A nanobody against a gamma carbonic anhydrase family protein

How does a binder grip a surface where greasy and charged side chains lie side by side? This site on a gamma carbonic anhydrase family protein mixed prolines and isoleucines with glutamates and lysines. Covering the former can pay, but taking water from the latter carries a cost unless they get a polar partner in return.

The target sequence: MKDTNKQHMPSIAESAFIAWNAHVCGDAELAEHTSVWFSATVRADIAPIKIGKNSNIQDNAVVHVDENIPCIVGENVTVGHGAILHSCTVKNGSTIGMGAIVLNEAVIEENSMVGAGALVTQGKTFPAGSLILGSPAKAVRSLTDEEIKAMKKNTENYVRHAAEEKERQKNRE

The starting nanobody: QVQLQESGGGLVQAGGSLRLSCAASGNTSSILTIGWYRQAPGKEREFVAAINTGGITIYADSVKGRFTISRDNAKNTVYLQMNSLKPEDTAVYYCASGGGSYWGQGTQVTVSS

A model of the two together, with the target as the first chain:
Amino acid sequence: MKDTNKQHMPSIAESAFIAWNAHVCGDAELAEHTSVWFSATVRADIAPIKIGKNSNIQDNAVVHVDENIPCIVGENVTVGHGAILHSCTVKNGSTIGMGAIVLNEAVIEENSMVGAGALVTQGKTFPAGSLILGSPAKAVRSLTDEEIKAMKKNTENYVRHAAEEKERQKNRE
Amino acid sequence: QVQLQESGGGLVQAGGSLRLSCAASGNTSSILTIGWYRQAPGKEREFVAAINTGGITIYADSVKGRFTISRDNAKNTVYLQMNSLKPEDTAVYYCASGGGSYWGQGTQVTVSS
């Protein structure tokens, strides 16, 4: 089925930052204060992608989809450098560590951390507030309140850094 | 092996409502996401709404606030409640499972002015 979302223009909030060499295409919705960093790809060509407020898609990260399986990134989510999200759901306040892979139909519940390089296989889910490690990934413990606050602070920092980089990118003209 | 069967289509006046059903049968343990798509004559098929097993939903902008997708996992059935129907909602409505592997036969919805 080749004609689903390929010709849609993305819906990108005015406050969002899209790096000059990032690729955002198809039926992608990027909410307020989102950012897509250098060489990242958000490709909603055969199913929709949604990225909620304040979330960041860091350098070289990929968000893609299979036919009929949307990818949903919630609010205040960090998707680390080189991570791959493929037709999964990442709920609010979670962090996807650099180089992690989250496959079709997996659900990362609220305020969870997927460790760097972890592989979350198809359909897996874990309790909210989990530290998720390994390949294949497992929930290894609950995150502490301090860890959750640190993740939130990091995401807030990225909102600020994205605004600064957006201004620099405009001035490069 | 999964079979999808739509029902609930028909003729309705503008402003009216219809409820579509998508019943899944066969090896349904592999059905995670069900979506609705529609195709009007001479147009490309377009996304309408989808719901995963956890109840997370997504809607096309053209139907937000008017259509509601829901599922009953015990019955392996997904519903599309269509309210405030407009003539431009006239189409054949299809349900599909994730990966595009299984499609229903479609059900006609016709909205008269």

Residues are numbered sequentially along each chain, without an antibody numbering scheme. All structures and binding effects here were computed rather than measured, and they may be mistaken.

At the outset, the nanobody's CDR1 met target Glu105, its CDR2 lay across target Lys50, Pro70, Thr89 and Lys91, and its framework reached target Glu29, Pro48 and Asn68. Each variant was built on the running best, initially this starting design.

1. We began with T33M in CDR1, where the binder's Thr33 made two hydrogen bonds to target Glu105, one involving backbone. Computationally, the variant bound less well than the running best. It could not be placed reliably on the target. Methionine is longer and has no hydroxyl, so it probably deprived the carboxylate of a partner.

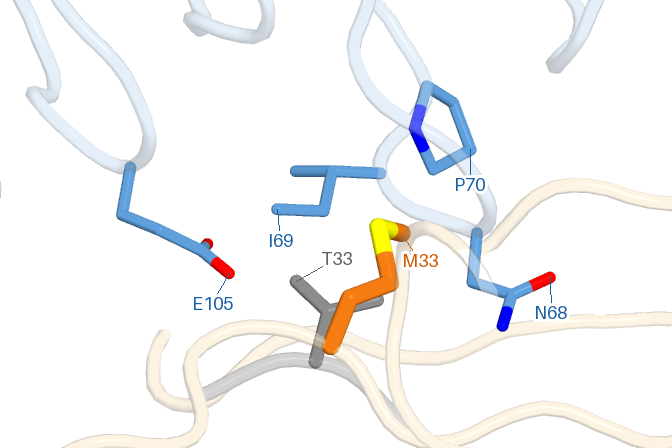
T33M laid onto the earlier pose near target Asn68, Pro70 and Glu105, with the old side chain gray, the new one orange and target residues blue. Here and below, any dashes link polar atoms that lie close in one sampled model; the description keeps to bonds found in a majority of the models.

2. G54S changed a CDR2 glycine that had no consistent contact with the target. This variant was predicted to outperform the running best, and took its place. Ser54 only grazed target Val107, which hardly explained the gain; it may have steadied the loop.

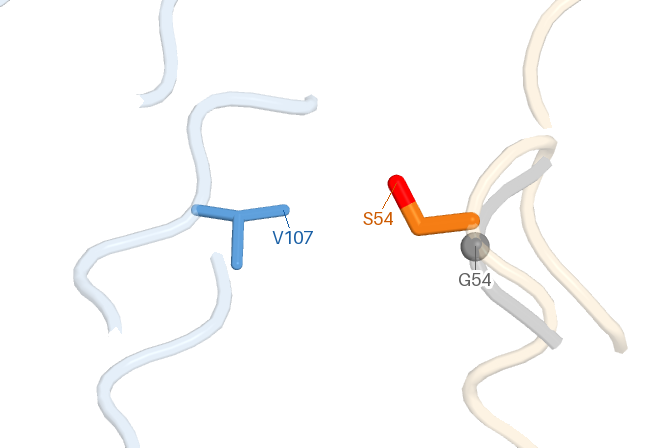
G54S beside target Val107.

3. Next came I58L and G99H. In CDR2, Ile58 rested against target Pro48, Lys50, Pro70 and Ile72, while Gly99 in CDR3 brushed target Glu67 and Ile69. The predicted effect on binding was essentially nil, and neither mutation was kept. Leu58 held all those contacts except Ile72, and His99 skimmed Ile69. A similarly sized aliphatic side chain apparently served this patch about as well.

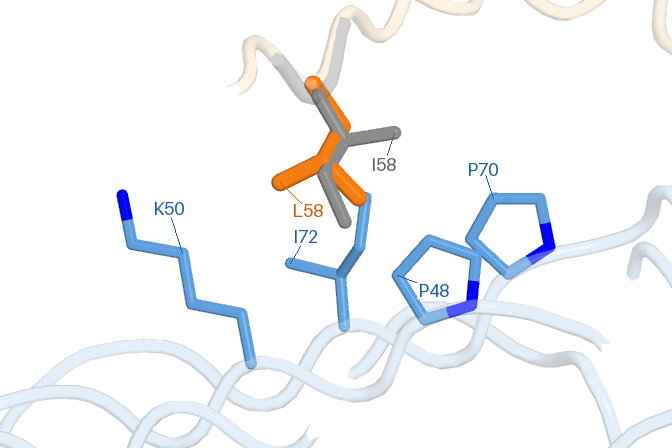
I58L among target Pro48, Lys50, Pro70 and Ile72.

4. T57I and A96Y altered two residues at the fringe of the contact: Thr57 lightly touched target Ile72, and Ala96 target Asn68. In the calculations, this variant bound far less well than the running best. No dependable pose emerged. A tyrosine ring may have overfilled the space meant for a methyl group, though the two mutations could not be separated.

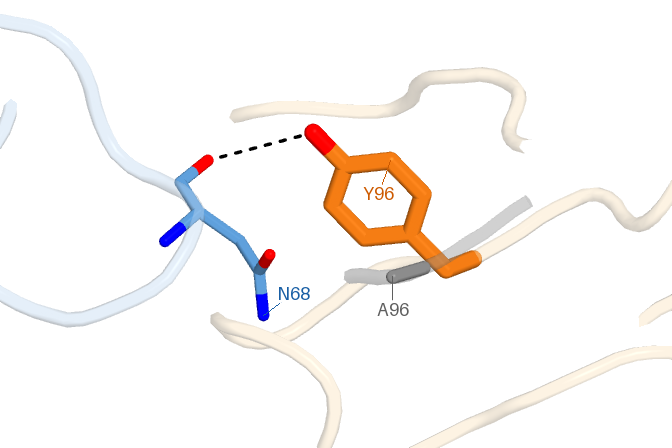
A96Y near target Asn68.

5. G99N and G100S replaced neighboring CDR3 glycines, the first grazing target Glu67 and Ile69, the second making no regular contact. The variant was predicted to underperform the running best. Its position on the target was uncertain. Losing two glycines may have restricted the loop in this background, but no contacts were available to tell us.

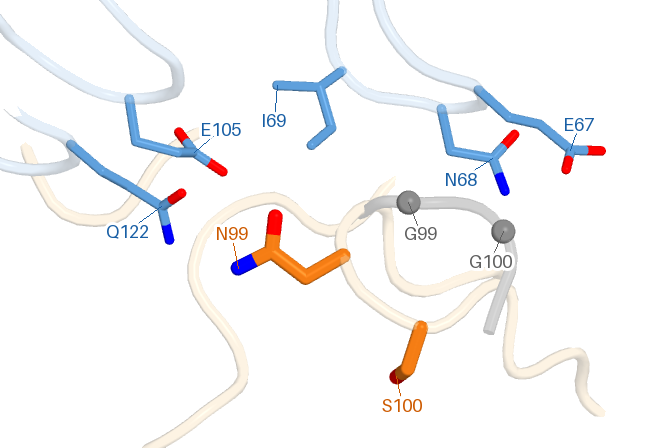
G99N and G100S with target Glu67, Asn68, Ile69, Glu105 and Gln122.

6. I56D was paired with G100S. The binder's Ile56 lay against target Thr89, Lys91 and Val107, while Gly100 had no settled partner. The computed verdict on binding was a gain, and both mutations were carried forward. Asp56 stayed against Thr89 and formed a salt bridge with Lys91, and Ser100 brushed target Asn68. Elsewhere, binder Asn52 gained a hydrogen bond to Thr89, binder Lys64 no longer sat close to the like charge of target Lys50, and binder Ser97 lost its backbone hydrogen bond to Asn68. Giving Lys91 a countercharge was the likeliest benefit, although I56D was never tested alone.

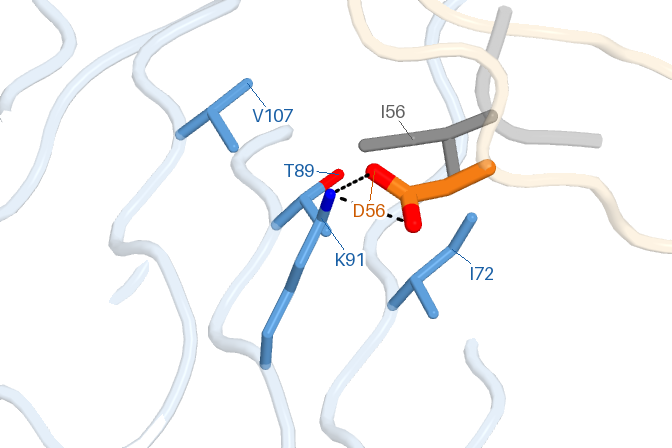
I56D among target Ile72, Thr89, Lys91 and Val107.

7. D56R and S100Q revisited both positions, replacing the aspartate paired with target Lys91 and the serine near target Asn68. Computationally, the variant compared very unfavorably with the running best. It had no trustworthy pose. Arginine would put a positive charge beside Lys91, turning attraction into repulsion, though Gln100 may have contributed too.

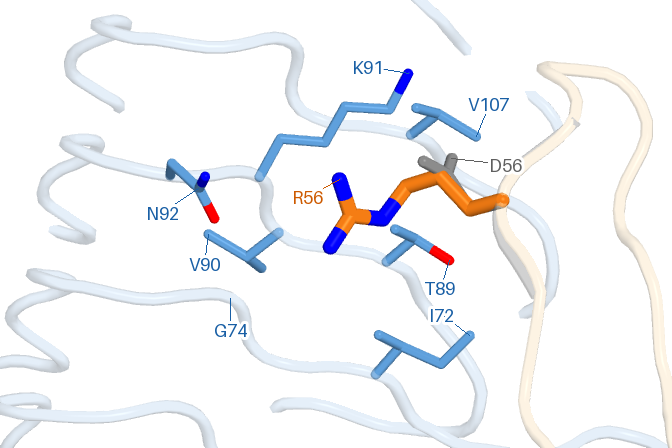
D56R laid onto the earlier pose near target Thr89, Lys91 and Val107.

8. We then had A50V and D56G, both in CDR2. Ala50 sat against target Pro70, and Asp56 against target Thr89 and Lys91. This variant fell short of the running best in predicted binding. Val50 still met Pro70, but Gly56 merely skimmed target Ile72, and the salt bridge was gone. Binder Ile58 shifted from Pro70 toward target Ile49, binder Trp103 left target Asn68, and binder Thr53 gained a hydrogen bond to target Glu105. Either the missing charge or the bulkier valine could have driven the loss.

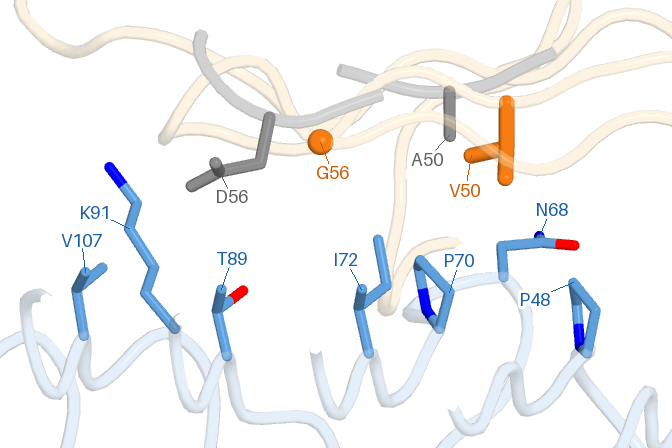
A50V and D56G with target Pro70, Ile72, Thr89 and Lys91.

9. G99N returned on its own, at a glycine that just reached target Ile69. The binding prediction was for no real change, so the running best stood. Asn99 lightly touched Ile69 and target Gln122, probably too loosely to matter. Notice that the design now held both mutations from variant 5 without a penalty, so their effect seemed to depend on the background.

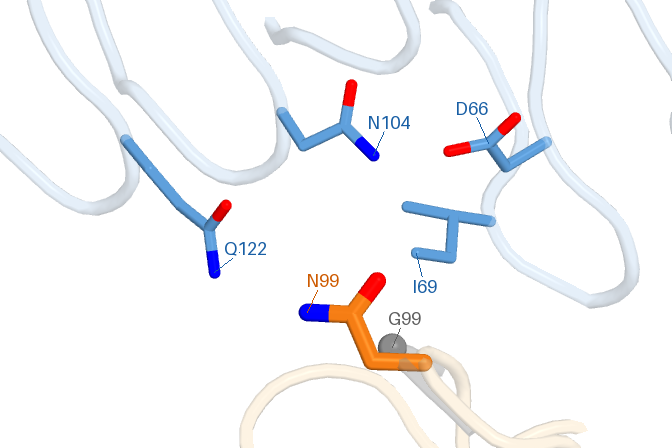
G99N near target Asp66, Ile69, Asn104 and Gln122.

10. L32Y came with the reversion S54G. Leu32 in CDR1 grazed target Glu105, and Ser54 grazed target Lys91, Val107 and Glu109. In the model, this variant bound comparably to the running best, and it was set aside. Tyr32 settled against Glu105, while Gly54 lost its contacts. A small gain may have offset a small loss, or neither mutation mattered much here.

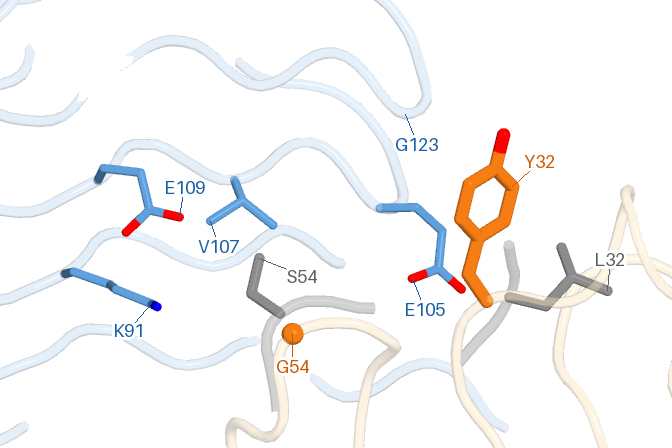
L32Y and S54G with target Lys91, Glu105, Val107, Glu109 and Gly123.

11. T33E and G98D introduced two acids. Thr33 hydrogen-bonded to target Glu105, and Gly98 in CDR3 brushed target Glu67, Asn68, Ile69 and Glu105. The variant was predicted to trail the running best by a wide margin. No convincing bound arrangement was found. Both new carboxylates would face an already acidic patch, and Thr33's hydroxyl was gone, so repulsion and lost hydrogen bonding were plausible causes.

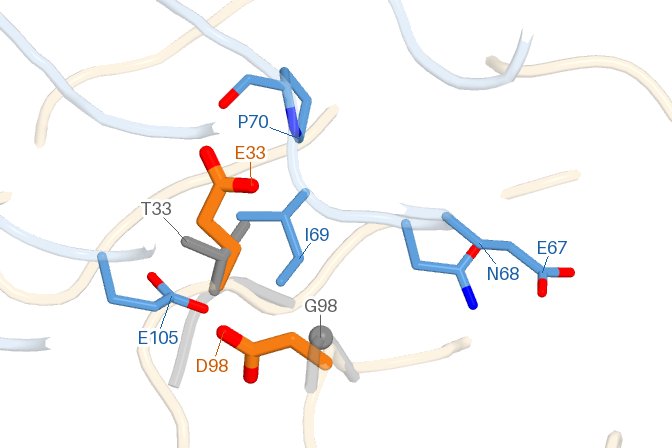
T33E and G98D laid onto the earlier pose near target Glu67, Asn68, Ile69 and Glu105.

12. L32Y appeared again, now with I58F. Leu32 had only slight contact with target Glu105, whereas Ile58 nestled among target Pro48, Lys50, Pro70 and Ile72. The computed result was a large loss in binding. Tyr32 again lay against Glu105, but Phe58 kept only Pro70 and Ile72, and binder Lys64 was back near target Lys50. Since Tyr32 had been tolerated in variant 10, suspicion fell on the rigid phenyl ring, which probably fitted poorly where a branched chain had sat.

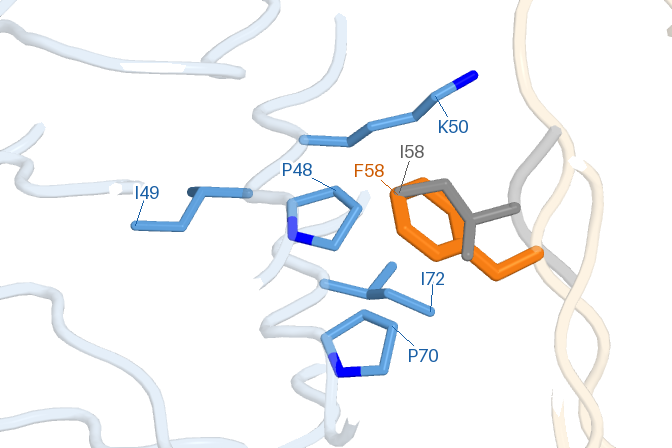
I58F among target Pro48, Ile49, Lys50, Pro70 and Ile72.

13. S54T and T57S added a methyl group at one CDR2 position and removed one at another. Ser54 skimmed target Lys91, Val107 and Glu109, and Thr57 skimmed target Ile72. Computationally, the variant bound about as well as the running best, which stayed. The same light contacts persisted, suggesting that either small hydroxyl residue would do at these positions.

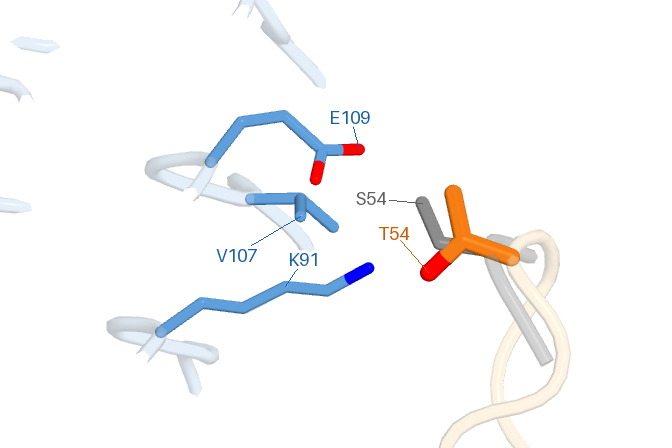
S54T near target Lys91, Val107 and Glu109.

14. L32K was combined with G99N. Leu32 made glancing contact with target Glu105, and Gly99 with target Ile69. This variant beat the running best in predicted binding, and both mutations were adopted. Lys32 lay against Glu105 and reached target Gly123, while Asn99 brushed Ile69, Glu105 and target Gln122. Binder Thr57 also gained a backbone hydrogen bond to target Lys50. Because G99N alone had been neutral, the lysine was the likelier contributor. Its length and positive charge plausibly suited this acidic spot, although no salt bridge was seen.

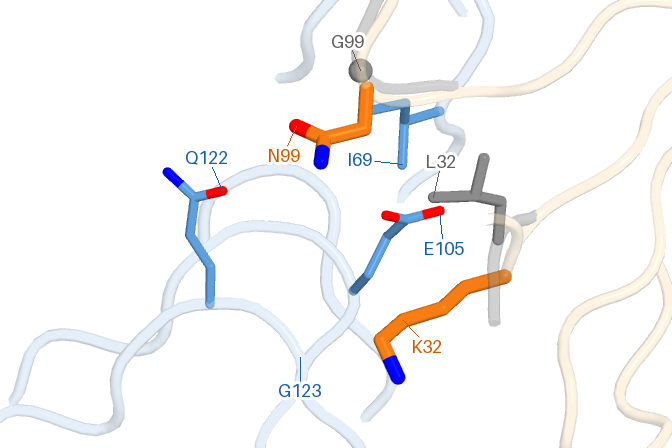
L32K and G99N with target Ile69, Glu105, Gln122 and Gly123.

15. K32N changed only the lysine that spanned target Glu105 and Gly123. The prediction was a loss in binding, and Lys32 stayed. Asn32 still met Glu105 but no longer reached Gly123, and the hydrogen bond between binder Thr57 and target Lys50 disappeared. This supported a role for lysine's reach, its charge, or both.

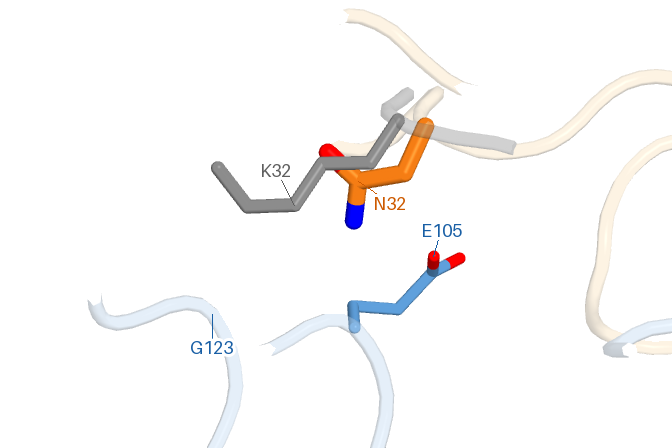
K32N beside target Glu105 and Gly123.

16. G98A and S100D took us back to CDR3, where Gly98 grazed target Asn68 and Ile69, and Ser100 by now had no lasting contact. In the calculations, the variant bound much less well than the running best. Ala98 pressed against Ile69, and Asp100 found no partner. Binder Lys32 lost target Gly123, and binder Thr57 lost its bond to target Lys50. Even a methyl group may have nudged the nanobody out of place, though the added acid could have shared the blame.

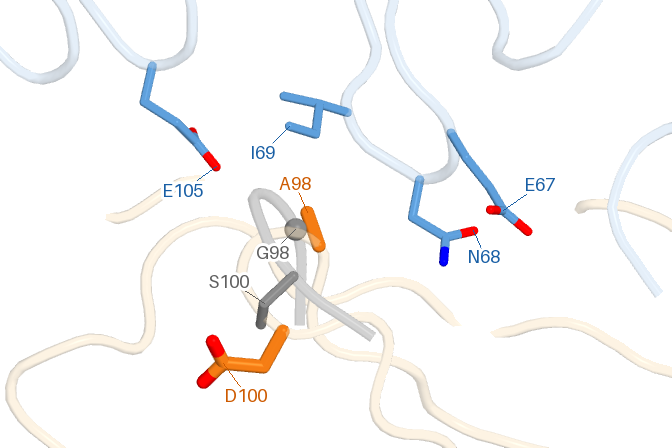
G98A and S100D with target Glu67, Asn68, Ile69 and Glu105.

17. G98M changed that same glycine, beside target Asn68 and Ile69, by itself. The variant was predicted to underperform the running best severely. Met98 leaned on Ile69, and the same Lys32 and Thr57 contacts vanished. A new hydrophobic contact thus came at the expense of others, suggesting that this position needed glycine's small size or backbone freedom.

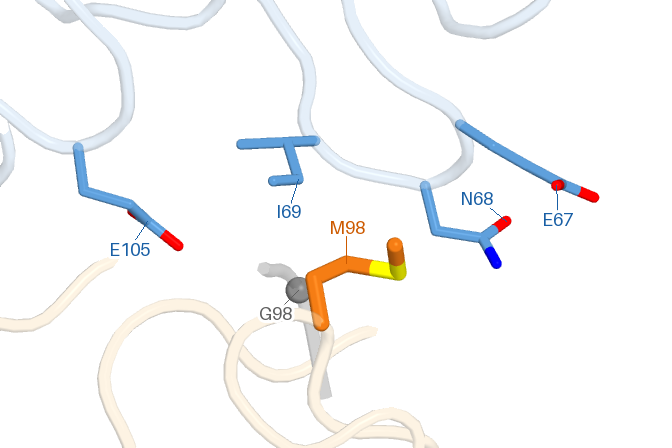
G98M near target Glu67, Asn68, Ile69 and Glu105.

The best design overall was variant 14, carrying L32K, G54S, I56D, G99N and G100S. It had a confidently modelled interface and was predicted to bind far better than the starting nanobody.

Its sequence: QVQLQESGGGLVQAGGSLRLSCAASGNTSSIKTIGWYRQAPGKEREFVAAINTSGDTIYADSVKGRFTISRDNAKNTVYLQMNSLKPEDTAVYYCASGNSSYWGQGTQVTVSS

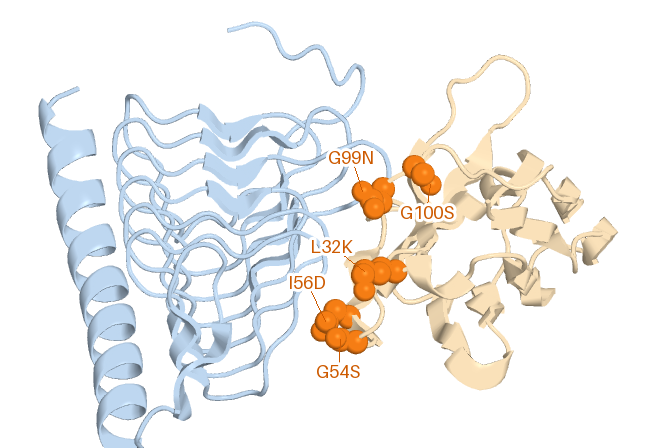
The final complex, with the target pale blue, the binder pale orange and the side chains that differ from the start as orange spheres.

So what did this target want? The predictions favored matching its charges locally: aspartate at binder position 56 facing target Lys91, and a long, positive side chain at 32 alongside the hydrogen-bonding Thr33, both facing target Glu105. They favored a branched aliphatic residue at 58 over target Pro48, Lys50, Pro70 and Ile72, and glycine at 98. Small hydroxyl residues suited 54 and 57, while 99 tolerated some variety.

Around these, binder Ala50 covered target Pro70, and Asn52 bonded to target Thr89. The untested framework contacts completed the interface: Tyr37 and Trp103 on target Asn68, Phe47 on target Pro48, and Lys64 paired with target Glu29.

The predictions argued against methionine at 33 or 98. From paired mutations, and so less certainly, they also argued against arginine or glycine at 56, aromatic rings at 58 or 96, even alanine at 98, and new acids facing target Glu67 and Glu105.